# Reading the surface of a DUF3870 protein with a nanobody

An aspartate projects from a helix of the target, a DUF3870 domain-containing protein from Sporomusaceae. Around it lie a loop, an acidic strand and a greasy helical patch, which together form the site for a nanobody binder. Every structure and outcome here is a computed prediction, and none comes from an experiment.

Target sequence: MDRTFQEHMVLFSGYAKLPIGITANEIYKVVGIVVLVNVNTGEIVEADCTLATKLARRHIADALTGYNLNQGMEDLVHLIDRIYQGGAKKSLITTIRIIYDKYRNYREENHMHSSG

Starting nanobody: QVQLQESGGGLVQAGGSLRLSCAASGSGFRILSMGWYRQAPGKEREQVAGIKPFGITNYADSVKGRFTISRDNDTVYLQMNSLKPEDTAVYYCAAIARPKDGFSPARLYWGQGTQVTVSS

A model of the two together, with the target as the first chain:
């Protein structure tokens, strides 16, 4: 990746709990997503997550990669809801909302001049 | 690897229309996203429109309602209507693709670019 493009690349992350116990011994797995975003365009250029298998990580990463956060998160949430039918679905969607909120806050805080 | 070939650029009067096409070729990769970027002299390259599977599309605010992205197999199109002088730029086809080997990360691939010039 060209160094000029790296000046606009910002990493956003989010984590959500995935409870695997109940009551007295509540134990969480943590489900995380990390996205590298070109903040001038809003495009996710790279993504990863903490799902246990390479197949699941790749499947989720492929869904995230190329998505433009400037269109909102609803199409992305709908896509994840469709393509991932595992126990981490709600945690993944929660994590996506966290990432989206961080991205929006970043744009507002930096008064991205193209939004004017 | 992935190779992208654009066509359809040119000179057009303000208010006119152009249709850009981009054919992706190569084997052993999975295309995750295709789209169009543009770069005017002295400006940074910006995403104009993108398209992902399952009907997911996005547009820069400056082109919403005027530009339409569509895809047929490995060819992506950008229909540009109501063109303005501010749309003058080199337009680049782009694709994010991952090798099917299961190990290599996705990469961003670019076409050579096609000039669009909108005269007032």

Residues are numbered sequentially along each chain, without antibody-specific numbering. All edits are to the binder, and each mutant is compared with the parent sequence, the best design up to that point.

## The Asp62 helix and the loop beside it

Q: What does Leu32→Ala do in CDR1?

A: The modelled interface deteriorates sharply. Leu32 rests against the target's Asp62 and Thr65, whereas the alanine mutant has no reliable pose. A methyl group is probably too short to fill that space.

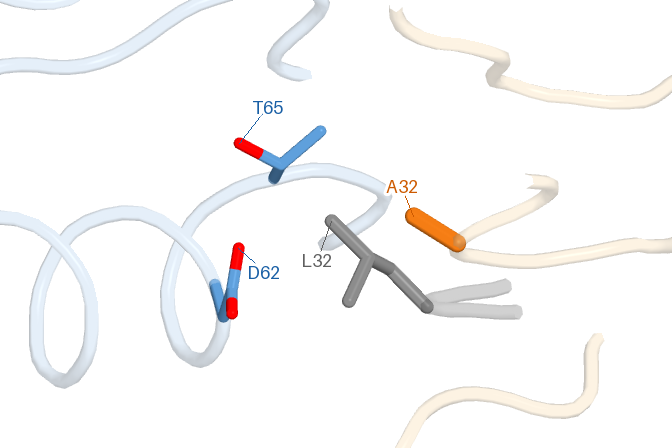
Leu32→Ala beside target Asp62 and Thr65, with the old side chain gray, the new one orange and target residues blue. Only one of the repeated predictions is pictured each time, with dashes for its possible hydrogen bonds; some don't hold up in repeat predictions, and the text doesn't count them.

Q: How does Ser33→Ala/Ile56→Ser/Asn58→Gln fare, spanning CDR1 and CDR2?

A: It comes out far behind in the prediction. In the parent sequence, Ser33 only grazes the target, Ile56 lies against target Tyr67 and Leu79, and Asn58 meets target Asn68 and Gln71. The mutant cannot be placed with confidence. Losing isoleucine's hydrophobic bulk may matter, but the edits cannot be separated.

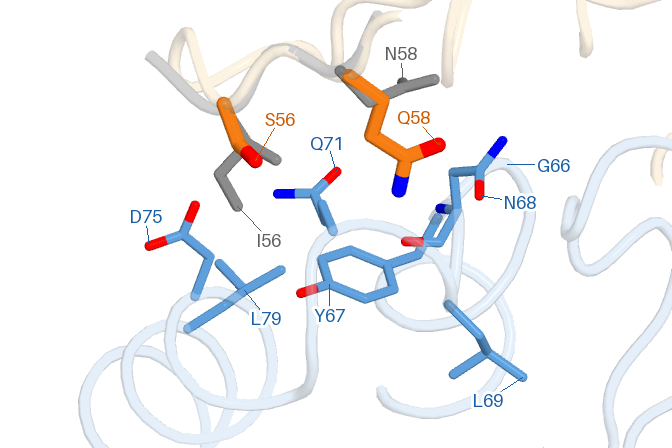
Asn58→Gln and Ile56→Ser, laid onto the earlier pose, near target Tyr67, Asn68, Gln71 and Leu79.

## The Glu43 strand and the flanking helices

Q: What follows from Leu108→Tyr in CDR3?

A: The modelled interface improves greatly. Leucine has no lasting contact, but tyrosine lies against the target's Glu43 and Val45 and hydrogen-bonds to Glu43. A ring tipped with a hydroxyl seems well matched to this partly greasy, partly acidic strand. Elsewhere, binder Arg30 gains a salt bridge to target Asp62, and binder Arg45 meets target Phe5. This mutant becomes the parent sequence.

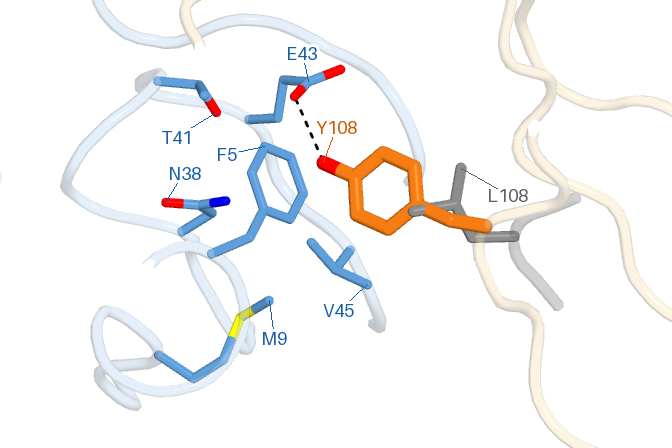
Leu108→Tyr near target Asn38, Glu43 and Val45.

Q: What about Ile56→Gln/Arg98→His/Pro105→Thr?

A: The prediction puts it far behind. Gln56 keeps target Leu79 but loses Tyr67. In CDR3, Arg98 lies along the target's Arg58 and forms a salt bridge with Asp62, while the shorter, mostly neutral histidine merely brushes Arg58. Thr105 adds a hydrogen bond to target Glu46, which evidently does not rescue the combination.

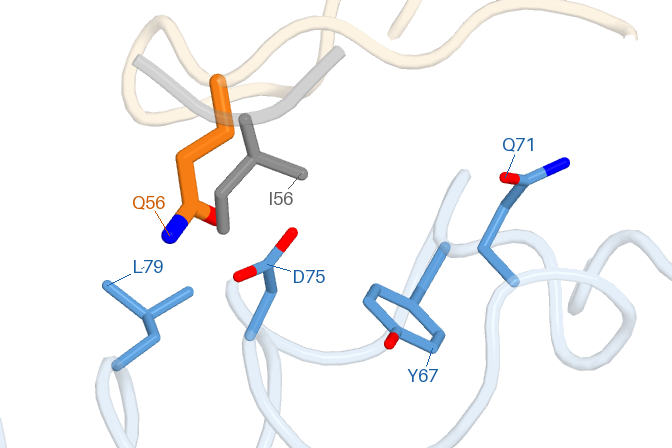
Ile56→Gln near target Tyr67 and Leu79.

Q: How does Tyr108→Arg compare, placing a positive charge by the acidic strand?

A: The modelled interface deteriorates. Arginine forms a salt bridge with target Glu43 but gives up the ring's packing against Glu43 and Val45, and binder Arg45 loses target Phe5. Charge pairing seems a poor trade for that fit.

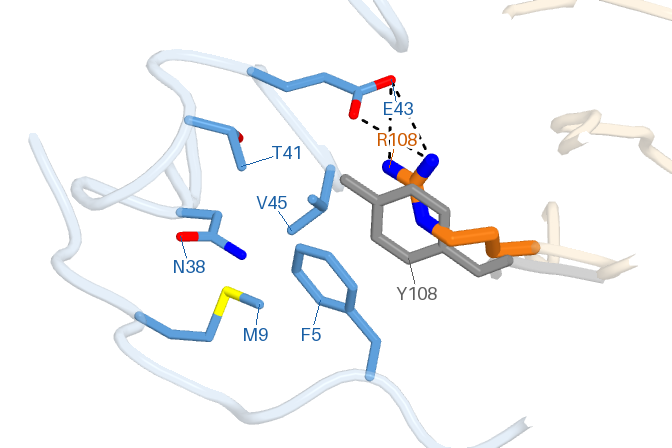
Tyr108→Arg near target Glu43 and Val45.

## The rim and the Thr65 loop

Q: Does Thr57→Lys in CDR2 change anything?

A: It comes out ahead in the prediction and is carried forward. Both side chains only skim the target's Gln71. The binder's framework Tyr37 picks up contact with target Thr41, but nothing at the edited position explains the gain.

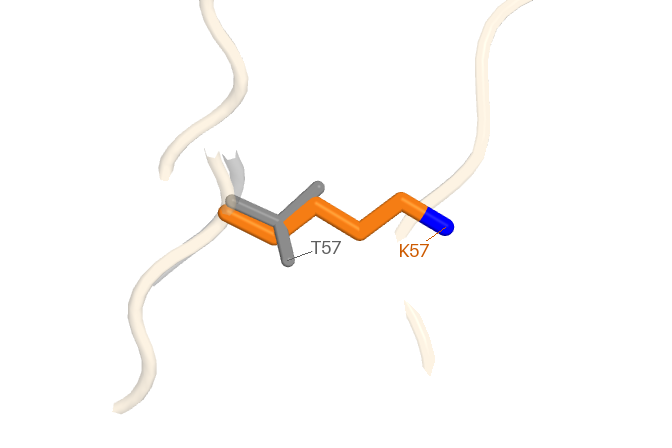
Thr57→Lys, with no target residue close enough to be drawn.

Q: Where does Ala106→Pro in CDR3 leave the design?

A: Behind the parent sequence in the prediction. Alanine lightly touches target Val45, Glu46 and Thr65, and proline only Thr65. Binder Tyr37 loses its packing on target Thr41 and Glu43, while binder Arg30 nears the like-charged target Arg58. Proline's rigid backbone may reseat the loop.

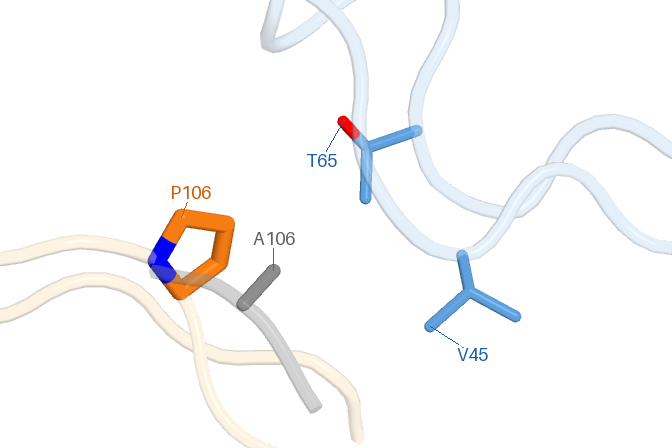
Ala106→Pro near target Val45 and Thr65.

Q: What happens with Lys52→Arg in CDR2?

A: The modelled interface deteriorates. Lysine hydrogen-bonds to the backbone of target Ala63 and Thr65 and lies against Gly66 and Tyr67. Arginine keeps all this and also reaches the Asp62 backbone, but binder Tyr37 loses target Thr41. The local contacts do not explain the decline, though the broader tip may be harder to accommodate.

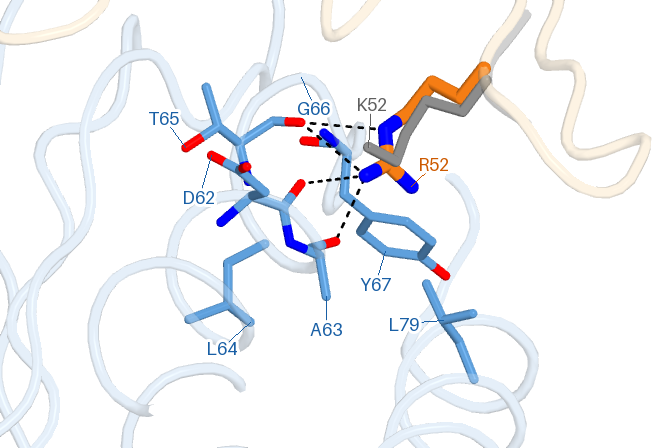
Lys52→Arg beside the target stretch from Asp62 to Tyr67.

Q: And Ala106→Arg?

A: This mutant falls far behind in the prediction, with no dependable pose. Alanine sits just off target Val45, Glu46 and Thr65, so a long, charged side chain may lack room, despite the nearby acid.

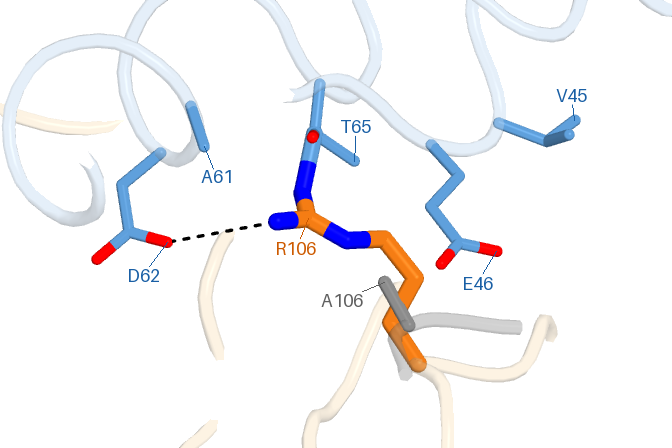
Ala106→Arg near target Val45, Glu46 and Thr65.

## The helical face from Arg58 to Ile83

Q: What is the effect of Arg98→Ile?

A: A large deterioration of the modelled interface, with no convincing pose. Arginine lies close to the target's like-charged Arg58, but it also pairs with Asp62, which isoleucine cannot do. That salt bridge probably outweighs any repulsion.

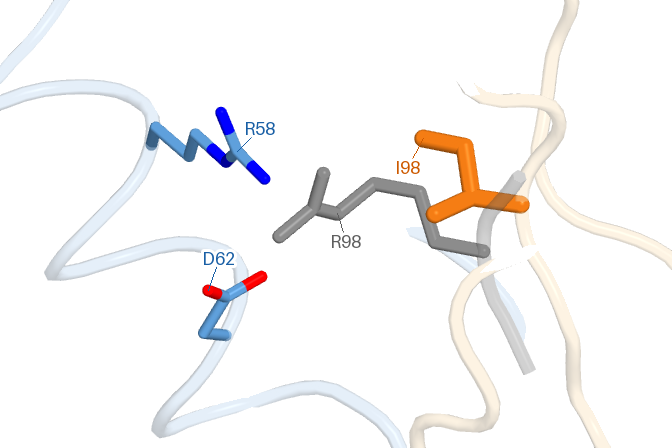
Arg98→Ile near target Arg58 and Asp62.

Q: How does Leu32→Trp/Lys52→Tyr/Pro105→Ala turn out?

A: It comes out far behind in the prediction, and the pose shifts. Trp32 spreads over target His59, Asp62, Ala63 and Ile83. Tyr52 bonds to the backbone of target Gly66 and Tyr67 instead of Ala63 and Thr65, and Ala105 lets go of target Glu46. Binder Arg30 also loses its salt bridge. The larger rings may displace the binder, though no edit is tested alone.

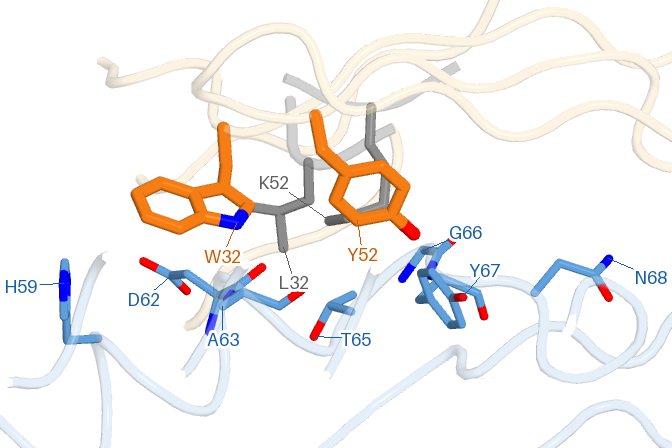
Lys52→Tyr and Leu32→Trp near target His59, Asp62, Thr65 and Tyr67.

Q: What does Ile56→His do by itself?

A: The modelled interface deteriorates. Histidine keeps target Tyr67 but loses Leu79, and binder Lys52 stops packing against target Gly66 and Tyr67. This patch appears to prefer a branched hydrocarbon to a polar ring.

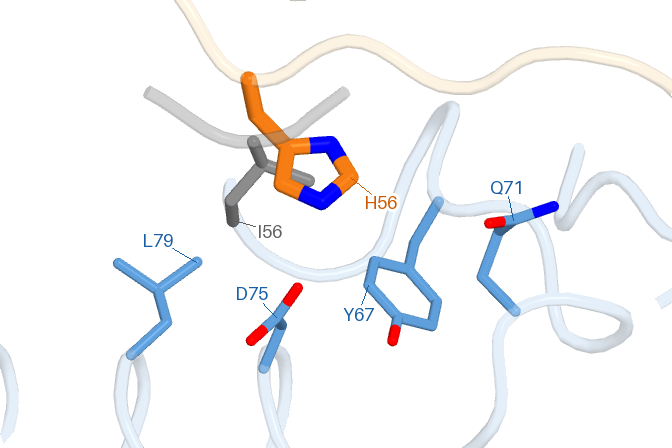
Ile56→His near target Tyr67 and Leu79.

Q: What comes of Pro53→Asp/Phe54→Ile/Pro99→Ser?

A: The modelled interface improves, making this the new parent sequence. Positions 53 and 99 have no persistent target contact before or after. Phe54 touches target Leu79 and Ile83, whereas isoleucine touches only Leu79. Binder Ile56 gains target Asp75, and binder Pro105 leaves Glu46. Replacing the prolines may relax the loops, but the contacts give no clear cause and no single edit earns the credit.

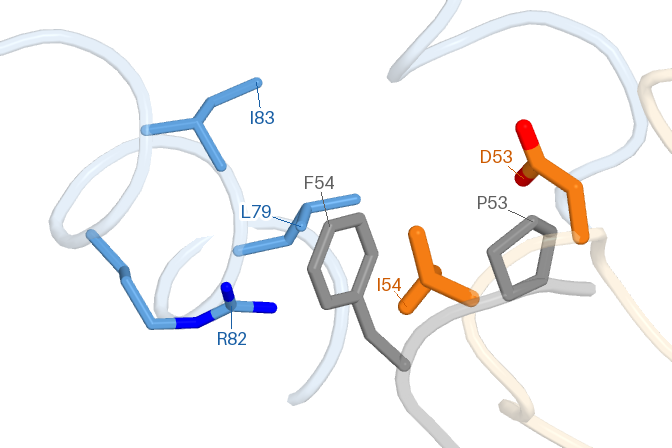
Phe54→Ile and Pro53→Asp near target Leu79, Arg82 and Ile83.

## Around Glu43 and Gly66

Q: What does Tyr108→Phe, which removes just a hydroxyl, reveal?

A: It comes out behind in the prediction. In this parent sequence, tyrosine contacts target Met9, Glu43 and Val45 and hydrogen-bonds to Asn38 and Glu43. Phenylalanine retains only the packing on Glu43 and Val45, and binder Tyr37 loses packing on the target too. The hydroxyl apparently helps anchor the ring.

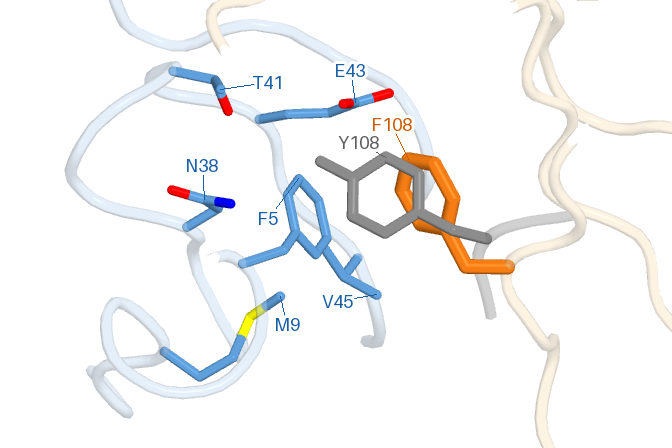
Tyr108→Phe near target Met9, Asn38, Glu43 and Val45.

Q: How does Lys57→Thr/Gly102→Val/Tyr108→Arg compare?

A: The modelled interface deteriorates. Positions 57 and 102 remain only in glancing contact with target Gln71 and Arg58, respectively. Arg108 again trades tyrosine's packing for a salt bridge to target Glu43. The result agrees with the earlier single edits at 57 and 108, leaving valine's effect unknown.

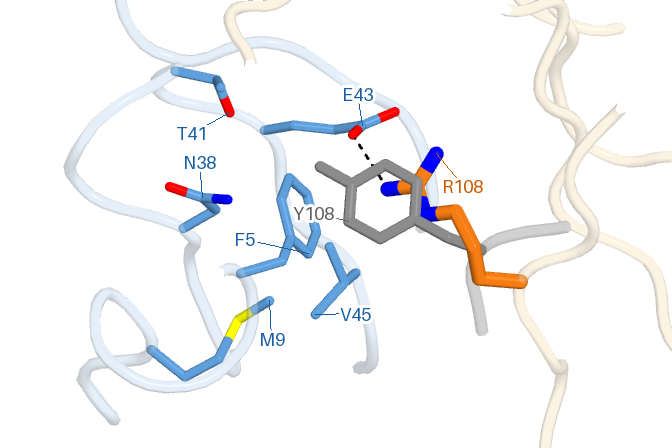
Tyr108→Arg near target Met9, Asn38, Glu43 and Val45.

Q: What happens when Lys52→Gln removes a charge?

A: The prediction is about level, and the parent sequence stays. Glutamine loses the bond that lysine now makes to the target's Asp62 backbone, but keeps those to Ala63 and Thr65 and still lies against Gly66 and Tyr67. A slim hydrogen-bond donor seems sufficient, charged or not.

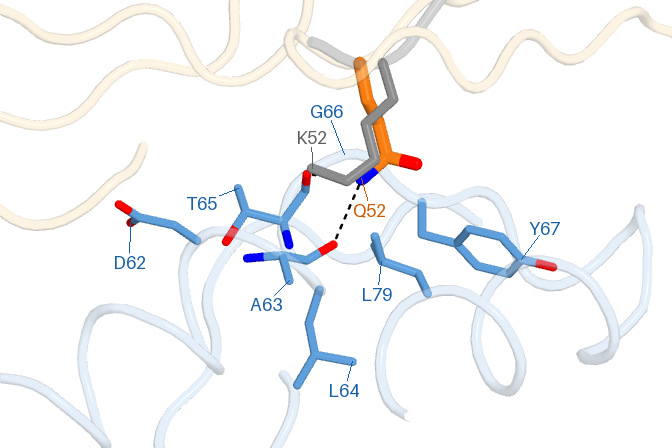
Lys52→Gln beside the target stretch from Asp62 to Tyr67.

Q: What results from Arg30→Gln/Ser33→His/Tyr108→Asn?

A: The modelled interface deteriorates markedly. Gln30 cannot keep the salt bridge to target Asp62, and Asn108 only grazes target Val45. His33 adds hydrogen bonds to target Glu43 and the Gly66 backbone, but these apparently fail to offset the combined losses.

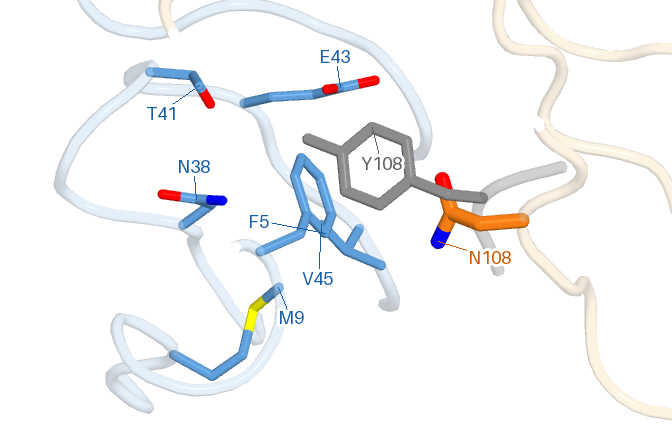
Tyr108→Asn near target Asn38, Glu43 and Val45.

## What this target asks of a binder

The best design carries Pro53→Asp/Phe54→Ile/Thr57→Lys/Pro99→Ser/Leu108→Tyr. It comes out far ahead of the start in the prediction, with a confidently modelled interface.

Its sequence: QVQLQESGGGLVQAGGSLRLSCAASGSGFRILSMGWYRQAPGKEREQVAGIKDIGIKNYADSVKGRFTISRDNDTVYLQMNSLKPEDTAVYYCAAIARSKDGFSPARYYWGQGTQVTVSS

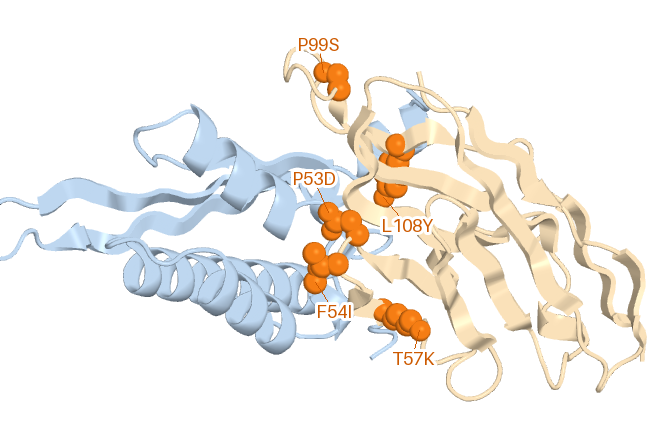
The whole final complex, with the target pale blue, the binder pale orange and side chains that differ from the start as orange spheres.

On the target's Glu43 and Val45 strand, the predictions favor tyrosine at binder position 108, supplying both a ring and a hydroxyl, with framework Tyr37 and Gln47 also bonding to Glu43. At target Asp62, they favor binder Arg98 for its charge and Leu32 for its packing, with Arg30 adding another salt bridge.

The target loop around Thr65 suits a slim donor at binder position 52, either lysine or glutamine. The patch around target Tyr67 and Leu79 suits hydrophobic side chains such as binder Ile54 and Ile56. Lysine is preferred to threonine at 57, for unclear reasons.

The predictions argue against shrinking Leu32, removing Arg98's charge, making 56 polar, putting arginine at 52 or 108, and replacing Ala106 with proline or arginine. A new hydrogen bond or salt bridge is not enough in these models when it comes at the expense of the existing fit.